# Reading a minibinder interface on an SseB family protein

The target is an SseB family protein from Micrococcales, and the sequence shown may be one domain of it. The binder is a 73-residue minibinder.

Target sequence: MTEVNAGALEDAGDGAAARPGASASHEDAPAPSETDRLAAQVTGPEDQVGMTALWRLTMGLDHWWFVAVGEQGNESPAAAEIEGQLMLLTFTNSERARDFAVQQEMIAATDDLNAIALPPAEVVASSGSYLSASIAGLMFDPHISGFFIPSEQLPVVWDAVTSTRDTDEDDD

Starting design: PRLVFVAFEGEFPPFAVLSDAENKDPDEARRRKRRRSSRVSAAVLLRIDREDMSPEERARYEWFRQWARRFAQ

Modelled complex:
Amino acid sequence: MTEVNAGALEDAGDGAAARPGASASHEDAPAPSETDRLAAQVTGPEDQVGMTALWRLTMGLDHWWFVAVGEQGNESPAAAEIEGQLMLLTFTNSERARDFAVQQEMIAATDDLNAIALPPAEVVASSGSYLSASIAGLMFDPHISGFFIPSEQLPVVWDAVTSTRDTDEDDD
Amino acid sequence: PRLVFVAFEGEFPPFAVLSDAENKDPDEARRRKRRRSSRVSAAVLLRIDREDMSPEERARYEWFRQWARRFAQ
């Protein structure tokens, strides 16, 4: 028996929604995300449990999403300057990328969004080039939680949060 | 918001640009579409206008910055 709640909670918290693994999110508005809940539960920079949970979930997403900007056929992922630092804008799902793009008037609400979806592993694997391009880090869901990671920490955090399940590294 | 053009010559992973319809099944769309070469020649920078960050918002920003810096240790 599945109970649908119009509120934010039905994705993971209520009795009917206590079954994990069926779908990553529900179609509620605003569509609650587990990353929002985990980000809100972090109590400070020393909260290793909360931070680890947030990044394990984030690195475990199927895709990270980006807004594609620029001339057709020659697009790039959107970046922004925040507190004097250049951040690659990253989204935990496509709906959030769309909401951001509409909010920032990059597109009208009736326009089609041009987006990029990539597995997190591929984004992390290219992290060396972000710093050389002066990208200080990735900011996730900047219009909601705005959590972020410095470019140089992407592979370190990836290894830390994925290696707890996959400790047998080969010699590659 | 302020637009700043940034010349970005680094490698970003090969990607395809997806429409709203394709976002419903991005892996299928990525398989069908030819991915572009790994070079990206330009990016359009949008300035996120958070000119009035509250002290709480700034503190949270610093939390993530500090934690990530220490996590590898």

The starting design lies across a largely greasy face of the target and touches it along most of its length. Its N-terminal loop brings F8, F12, P13 and F15 against target residues such as A133, Y130, L118 and I116. Just after it, L18 packs on the target's W65 and pairs backbone to backbone with A115. In the middle, the binder's L46 pairs with A79 on an exposed target strand, with L45 and I48 packing alongside. The C-terminal helix then lays Y61, W63, F64, W67 and F71 over a hydrophobic patch that includes the target's M51, L54, F148 and V157. Charged pairs ring this core, among them the binder's D20 with the target's R98, and R30 with E122.

Structures and outcomes here are all computed, not measured: each variant is judged from its modelled complex and how favorable the interface looks there. Each is compared with the parent, the best design so far.

## 1. I48V/D52E

Basically, I48V/D52E pushes predicted binding nowhere, so the starting design stays the parent. I48 sits in the binder's strand and packs on the target's A80, I82 and F100. The shorter V48 shows no steady contact in this model. D52, in the loop that follows, has no steady contact either before or after its change to glutamate, which keeps the negative charge. Nearby, L45 loses its packing on A79 and L86, and L46 loses its backbone pairing with A79. Those losses would suggest a weaker variant, and the contacts don't explain why the prediction stays level.

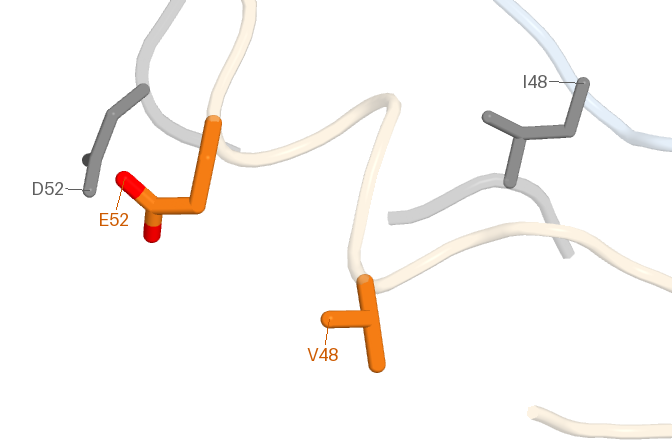
I48V and D52E, with the old side chains in gray and the new ones in orange (target residues are blue where drawn); no target residue is close enough to be drawn here. Dashes in these pictures mark polar contacts in a single prediction; some don't hold up in repeat predictions, and the text doesn't count them.

## 2. P1G/I48V/M53L

When you put P1G/I48V/M53L into the binder, predicted affinity for the target holds at about the parent's level, and nothing is carried forward. P1 grazes the target's Q104 at most, and G1 has no steady contact. V48 now packs on I82 and pairs through its backbone with E81 and E83. In the loop beyond the strand, L53 packs on E83 just as M53 does, and the binder's R58 also comes to rest on E83. The likely reason for the level result is that these swaps are mild: valine and leucine are still hydrophobic, and P1 has little contact to lose.

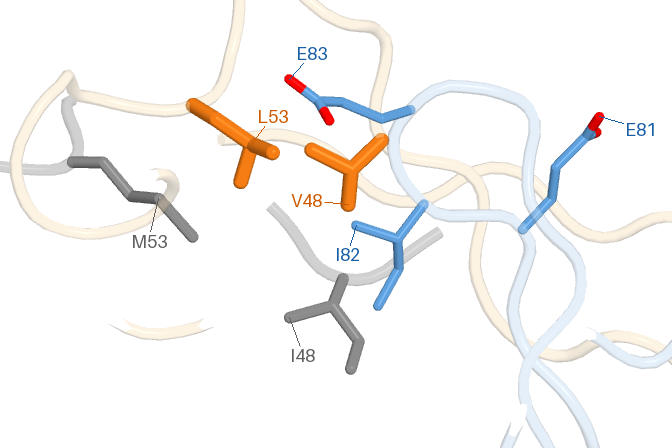
I48V and M53L beside the target's E81, I82 and E83.

## 3. P13L

Provided P13L is present, the binder's hold on the target is expected to loosen, and the parent remains the starting design. P13 sits in the N-terminal loop and packs on the target's L118, E122 and S126. The model doesn't place L13 with confidence, so its new contacts can't be read. Leucine is also hydrophobic, so greasiness alone is not the issue. A plausible inference is that the rigid proline suits this loop better than a flexible side chain.

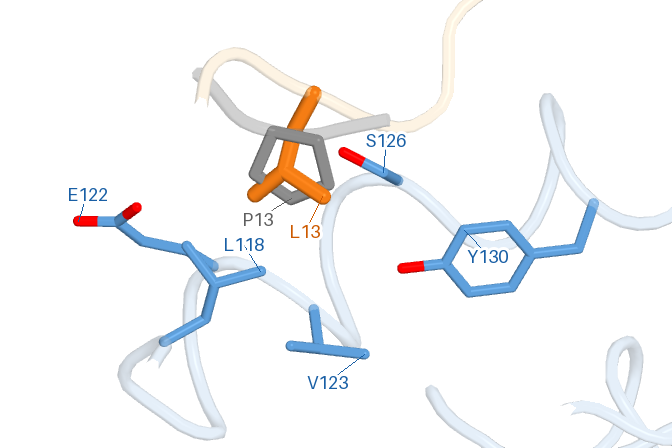
P13L, with the target's L118, E122, V123, S126 and Y130.

## 4. L45V/E57Q

On this prediction, L45V/E57Q would make binding stronger, and the variant becomes the parent. L45 lies in the loop leading into the binder's strand and packs on the target's A79, A80 and L86. V45 packs instead on V69, A78 and M106, and its backbone now pairs with A79. E57, at the C-terminal helix, has no steady contact as glutamate or as glutamine. Around them, A43 gains backbone pairing with P77, while R35 loses its salt bridge with E122 and V44 loses its packing on V69. The better backbone pairing along the strand may be what helps, though the two mutations are not separated.

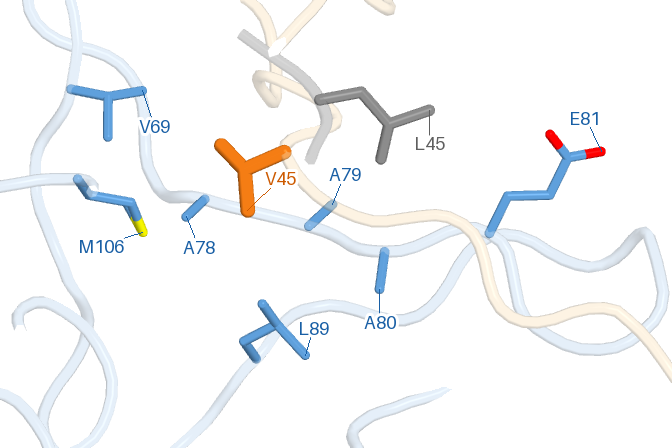
L45V among the target's V69, A78, A79, A80, E81, L89 and M106.

## 5. L18E/R65K

Basically, L18E/R65K pushes predicted binding sharply downward, and the parent is unchanged. L18 packs on the target's W65 and pairs through its backbone with A115. R65, on the C-terminal helix, packs on F148. Neither E18 nor K65 is placed confidently, so the new contacts are unknown. R65K keeps the positive charge, while L18E puts a negative charge where a greasy side chain met a tryptophan. That makes L18E the likelier culprit, but only as an inference, since the two are never tried apart.

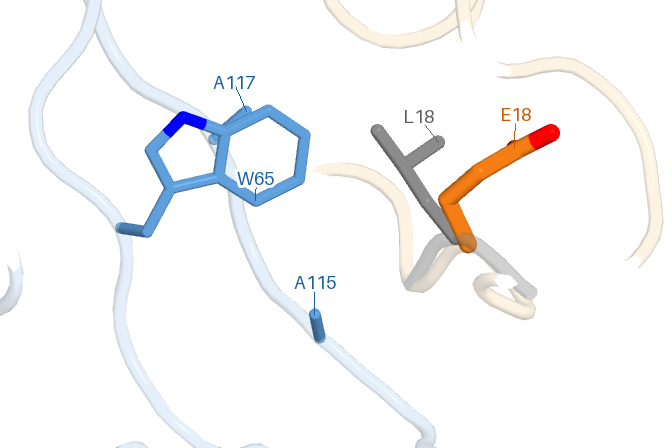
L18E near the target's W65, A115 and A117.

## 6. G10F

When you put G10F into the binder, predicted affinity for the target rises, and F10 is carried forward in the new parent. G10, in the N-terminal loop, has no side chain to offer and only grazes the target's S129 and S132. F10 packs on L88, S129, Y130, A133 and I135. The neighbors adjust: F12 picks up I116 but gives up Y130, F8 also leaves Y130, and E9 leaves S132. As a single mutation this is easy to read. The probable reason is that a large aromatic ring fills a mostly hydrophobic site that glycine leaves empty.

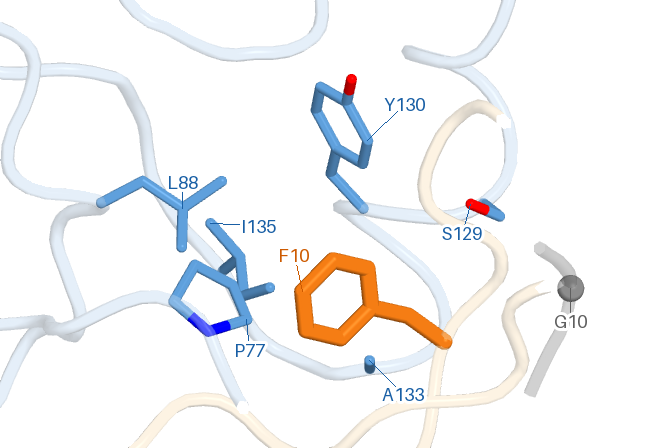
G10F with the target's P77, L88, S129, Y130, A133 and I135.

## 7. A7N/E11D

Provided A7N/E11D is present, the binder's modelled grip on the target stays about the same, and the parent stands. A7 skims L86 in the parent, and N7 makes no steady contact. E11 holds S129 through a backbone hydrogen bond, which D11 keeps while also packing on that serine. Farther away, R58 loses its salt bridge with the target's E83. The level result probably reflects how little changes at the two sites, because the contact that matters at position 11 comes from the backbone.

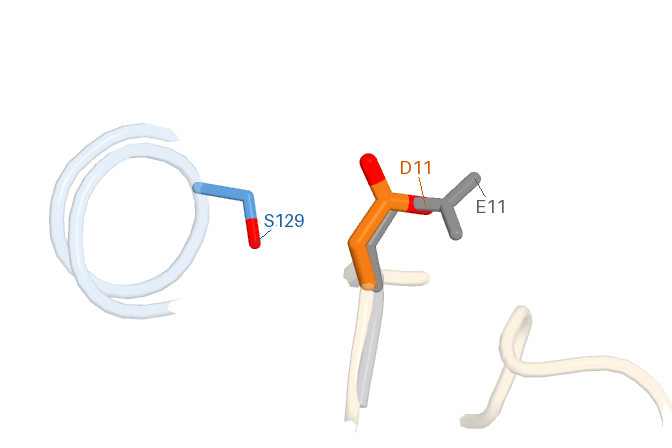
E11D beside the target's S129.

## 8. V44A

On this prediction, V44A would make binding weaker, so V44 stays in the parent. V44 sits in the loop before the binder's strand and packs on the target's A80. A44 is modelled against V69 instead. The surroundings shift in both directions: F8 reaches L86 and F10 reaches P77, but F8 leaves A133, F10 leaves L88, and S41 loses its backbone hydrogen bond to S76. The smaller alanine probably fills this greasy spot less well.

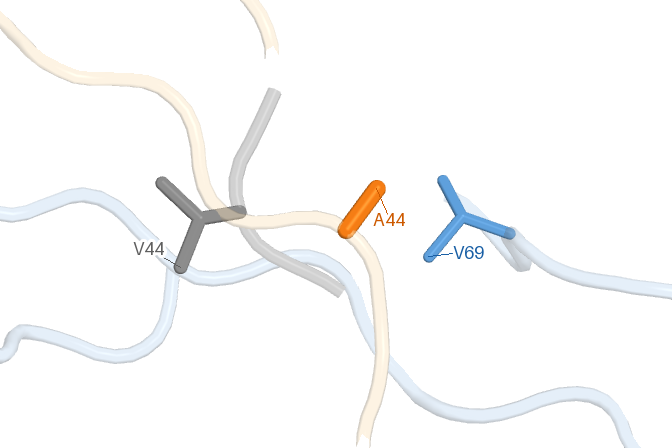
V44A with the target's V69.

## 9. R30D

Basically, R30D pushes predicted binding nowhere, and the parent keeps its arginine. R30, on the binder's second helix, forms a salt bridge with the target's E122. D30 reverses the charge and has no steady contact with the target. One would expect losing an ion pair, and placing a negative charge in its stead, to cost something. The contacts don't explain why it doesn't, though the result hints that this salt bridge contributes little to the prediction.

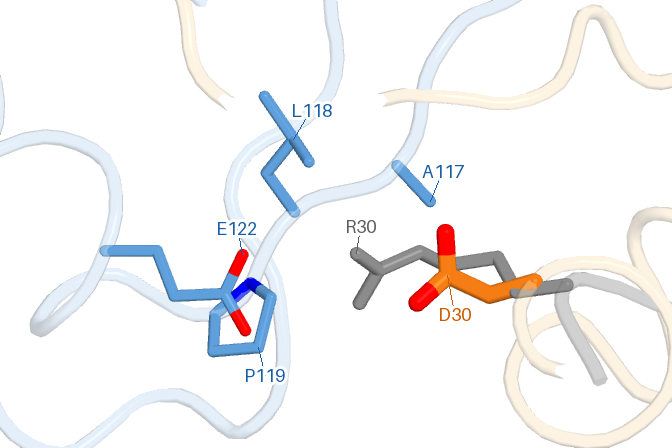
R30D with the target's A117, L118, P119 and E122.

## 10. I48K

When you put I48K into the binder, predicted affinity for the target rises, and K48 enters the parent. In this parent, I48 pairs through its backbone with the target's E81 and E83 and packs on I82. K48 does exactly the same. Elsewhere M53 gains packing on I82, and R58 loses its salt bridge with E83. A lysine beside two glutamates sounds attractive, but no salt bridge from K48 appears in the model, so the contacts leave the improvement unexplained.

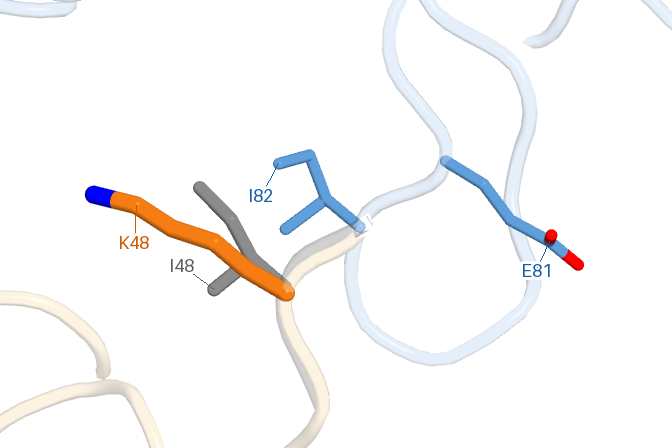
I48K beside the target's E81 and I82.

## 11. F8V/F15Y/V44L

Provided F8V/F15Y/V44L is present, the binder's hold on the target is predicted to be about the same, and none of the three mutations is kept. All three lie in loops. V8 still packs on the target's A133, as F8 does. Y15 keeps F15's packing on I116, adds L118, and gains a side-chain hydrogen bond to the backbone of E75. L44 packs on A80 and E81, where V44 only skims its neighbors. F12, R30 and R58 each pick up a contact too. More contacts don't bring a better prediction here, and the model doesn't show why.

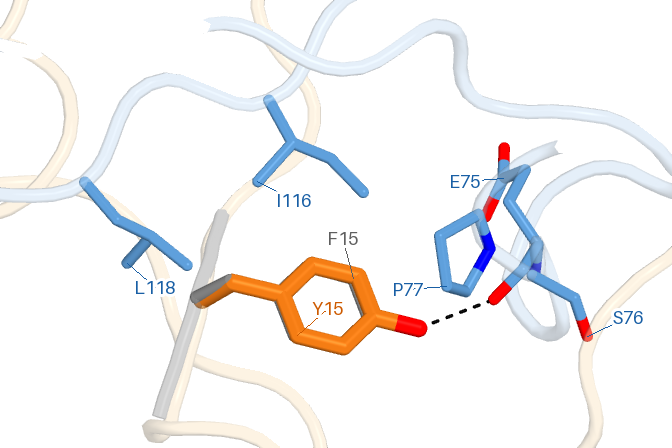
F15Y with the target's E75, S76, P77, I116 and L118.

## 12. F8V/V44A

On this prediction, F8V/V44A would make binding weaker, and the parent holds its place. V8 moves from the target's A133 to L86 and I135, while A44 packs on A80. Next door, A43 loses both its packing on V69 and its backbone pairing with P77. F10 trades A133 for P77, and L46 gains Q104. The lost pairing beside position 44 may contribute, but this variant alone can't divide the blame between its two mutations.

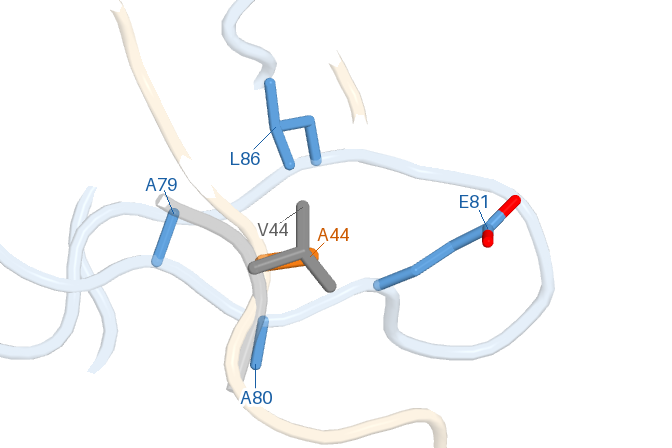
V44A with the target's A79, A80, E81 and L86.

## 13. V44A

Basically, V44A pushes predicted binding downward in this parent as well, and V44 stays. With F8 left intact, A44 again packs on the target's A80, and A43 again loses V69 and its backbone pairing with P77. New packing by F8 on L86, E11 on S129 and V40 on S76 doesn't make up for it. So trimming position 44 is enough by itself to lower the prediction, and the likely reason is the loss of side-chain bulk.

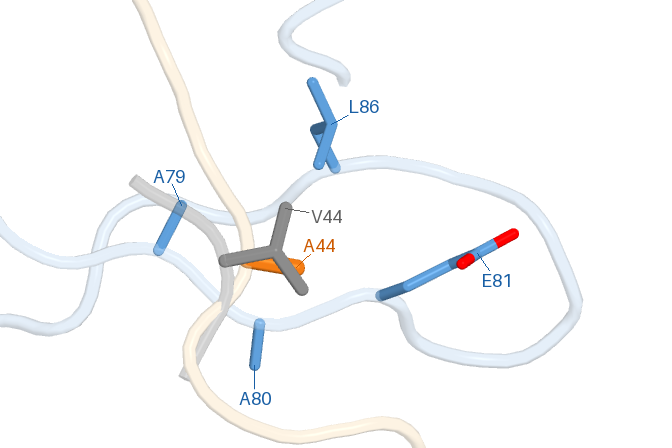
V44A, here the only mutation, with the target's A79, A80, E81 and L86.

## 14. A16V

When you put A16V into the binder, predicted affinity for the target holds, and the parent is unchanged. A16 sits in the N-terminal loop, just grazing the target's A115 and I116, and the larger V16 does no more than that. R47 gains packing on E81, while K48 loses its packing on I82. The flat result fits a side chain that has little to do with the target at either size.

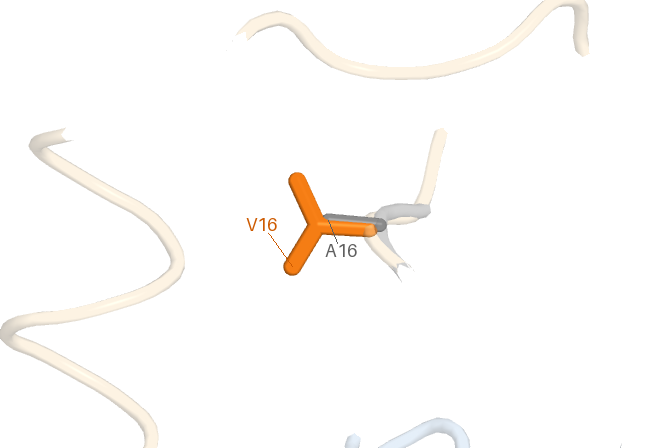
A16V, where no target residue is close enough to be drawn.

## 15. N23Q/K48V/Y61L

Provided N23Q/K48V/Y61L is present, the binder's hold on the target is predicted to tighten, and all three mutations pass into the parent. On the first helix, Q23 keeps N23's packing on the target's W65 and S94, adds A115, and gains a side-chain hydrogen bond to the backbone of L113. V48 repeats every contact of K48. On the C-terminal helix, L61 gives up Y61's hydrogen bond to Q85 but still packs on M87 and F148. R60 also gains a side-chain hydrogen bond to the backbone of S145. Glutamine's longer reach is a reasonable guess at the source of the gain, but the three mutations arrive together and none can be credited alone.

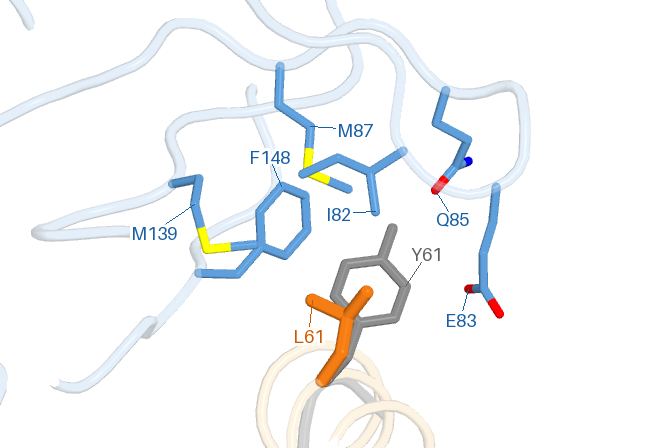
Y61L among the target's I82, E83, Q85, M87, M139 and F148.

## 16. E11W/F15N

On this prediction, E11W/F15N would make binding far weaker, and the parent is kept. W11 retains the backbone hydrogen bond to the target's S129 and adds packing on it. F15 packs on I116, but N15 only skims I116 and L118. Contacts also vanish nearby: L3 leaves V69, V6 leaves L86, and P13 leaves V123. Putting a small polar side chain where an aromatic ring meets isoleucine is a likely part of the problem, though the tryptophan may share in it.

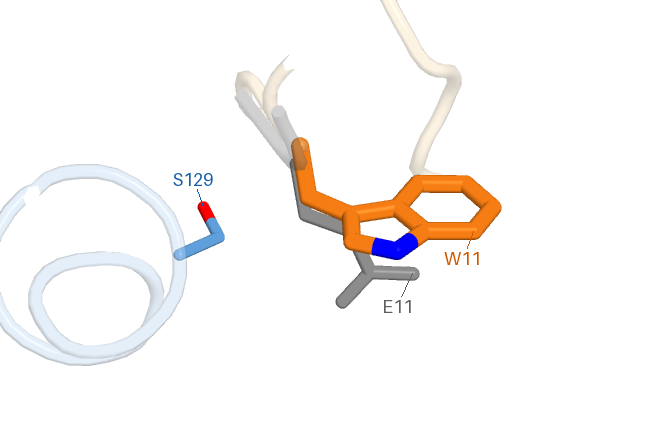
E11W beside the target's S129.

## The final design

The best design is the parent left standing after the last variant. It differs from the start by G10F, N23Q, L45V, I48V, E57Q and Y61L, and it is predicted to be far better than the start.

Final design: PRLVFVAFEFEFPPFAVLSDAEQKDPDEARRRKRRRSSRVSAAVVLRVDREDMSPEQRARLEWFRQWARRFAQ

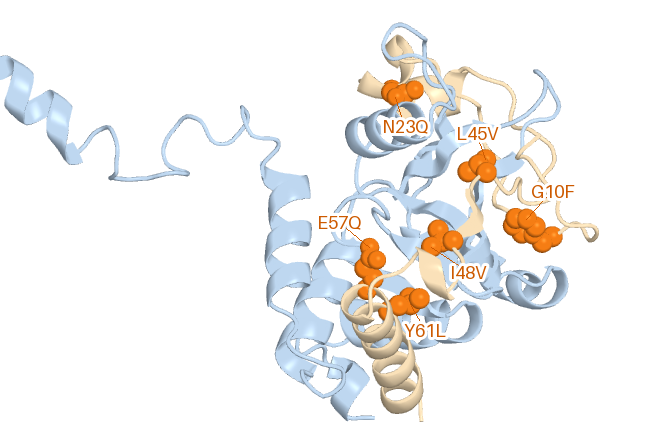
The whole final complex, target in pale blue and binder in pale orange, with the side chains that differ from the start shown as orange spheres.

## What this target wants from a binder

The predictions favor a binder that covers the target's greasy surface with well-fitted hydrophobic side chains. The clearest single gain is at position 10, where phenylalanine settles among L88, Y130, A133 and I135. Position 44 wants more bulk than alanine: V44A lowers the prediction each time it appears, while leucine is tolerated in a combined variant. Position 13 favors proline over leucine.

Position 15 appears to want an aromatic ring. Tyrosine holds level and asparagine accompanies a large loss, but both come with other mutations. Leucine at 18, against the target's W65, is probably best left greasy, with the same caution about its companion mutation. The C-terminal helix supplies W63, F64, W67 and F71 to the patch around M51, L54, F148 and V157. These four are never varied, so their importance is inferred from contacts alone.

Backbone pairing with the target's strand, from P77 to E83, is worth preserving. Valine at 45 fits that arrangement, and position 48 is permissive, accepting isoleucine, valine or lysine with its backbone pairing intact. Glutamine at 23 and leucine at 61 belong to a favorable combination, without proof that either helps alone.

What to avoid, on these predictions, is shrinking position 44, replacing P13 with leucine and, more tentatively, putting polar or charged side chains at 15 or 18. Surface charge deserves less faith than it seems to: reversing R30 leaves the prediction level despite the lost salt bridge. Nor is counting contacts enough, since some variants gain several and go nowhere.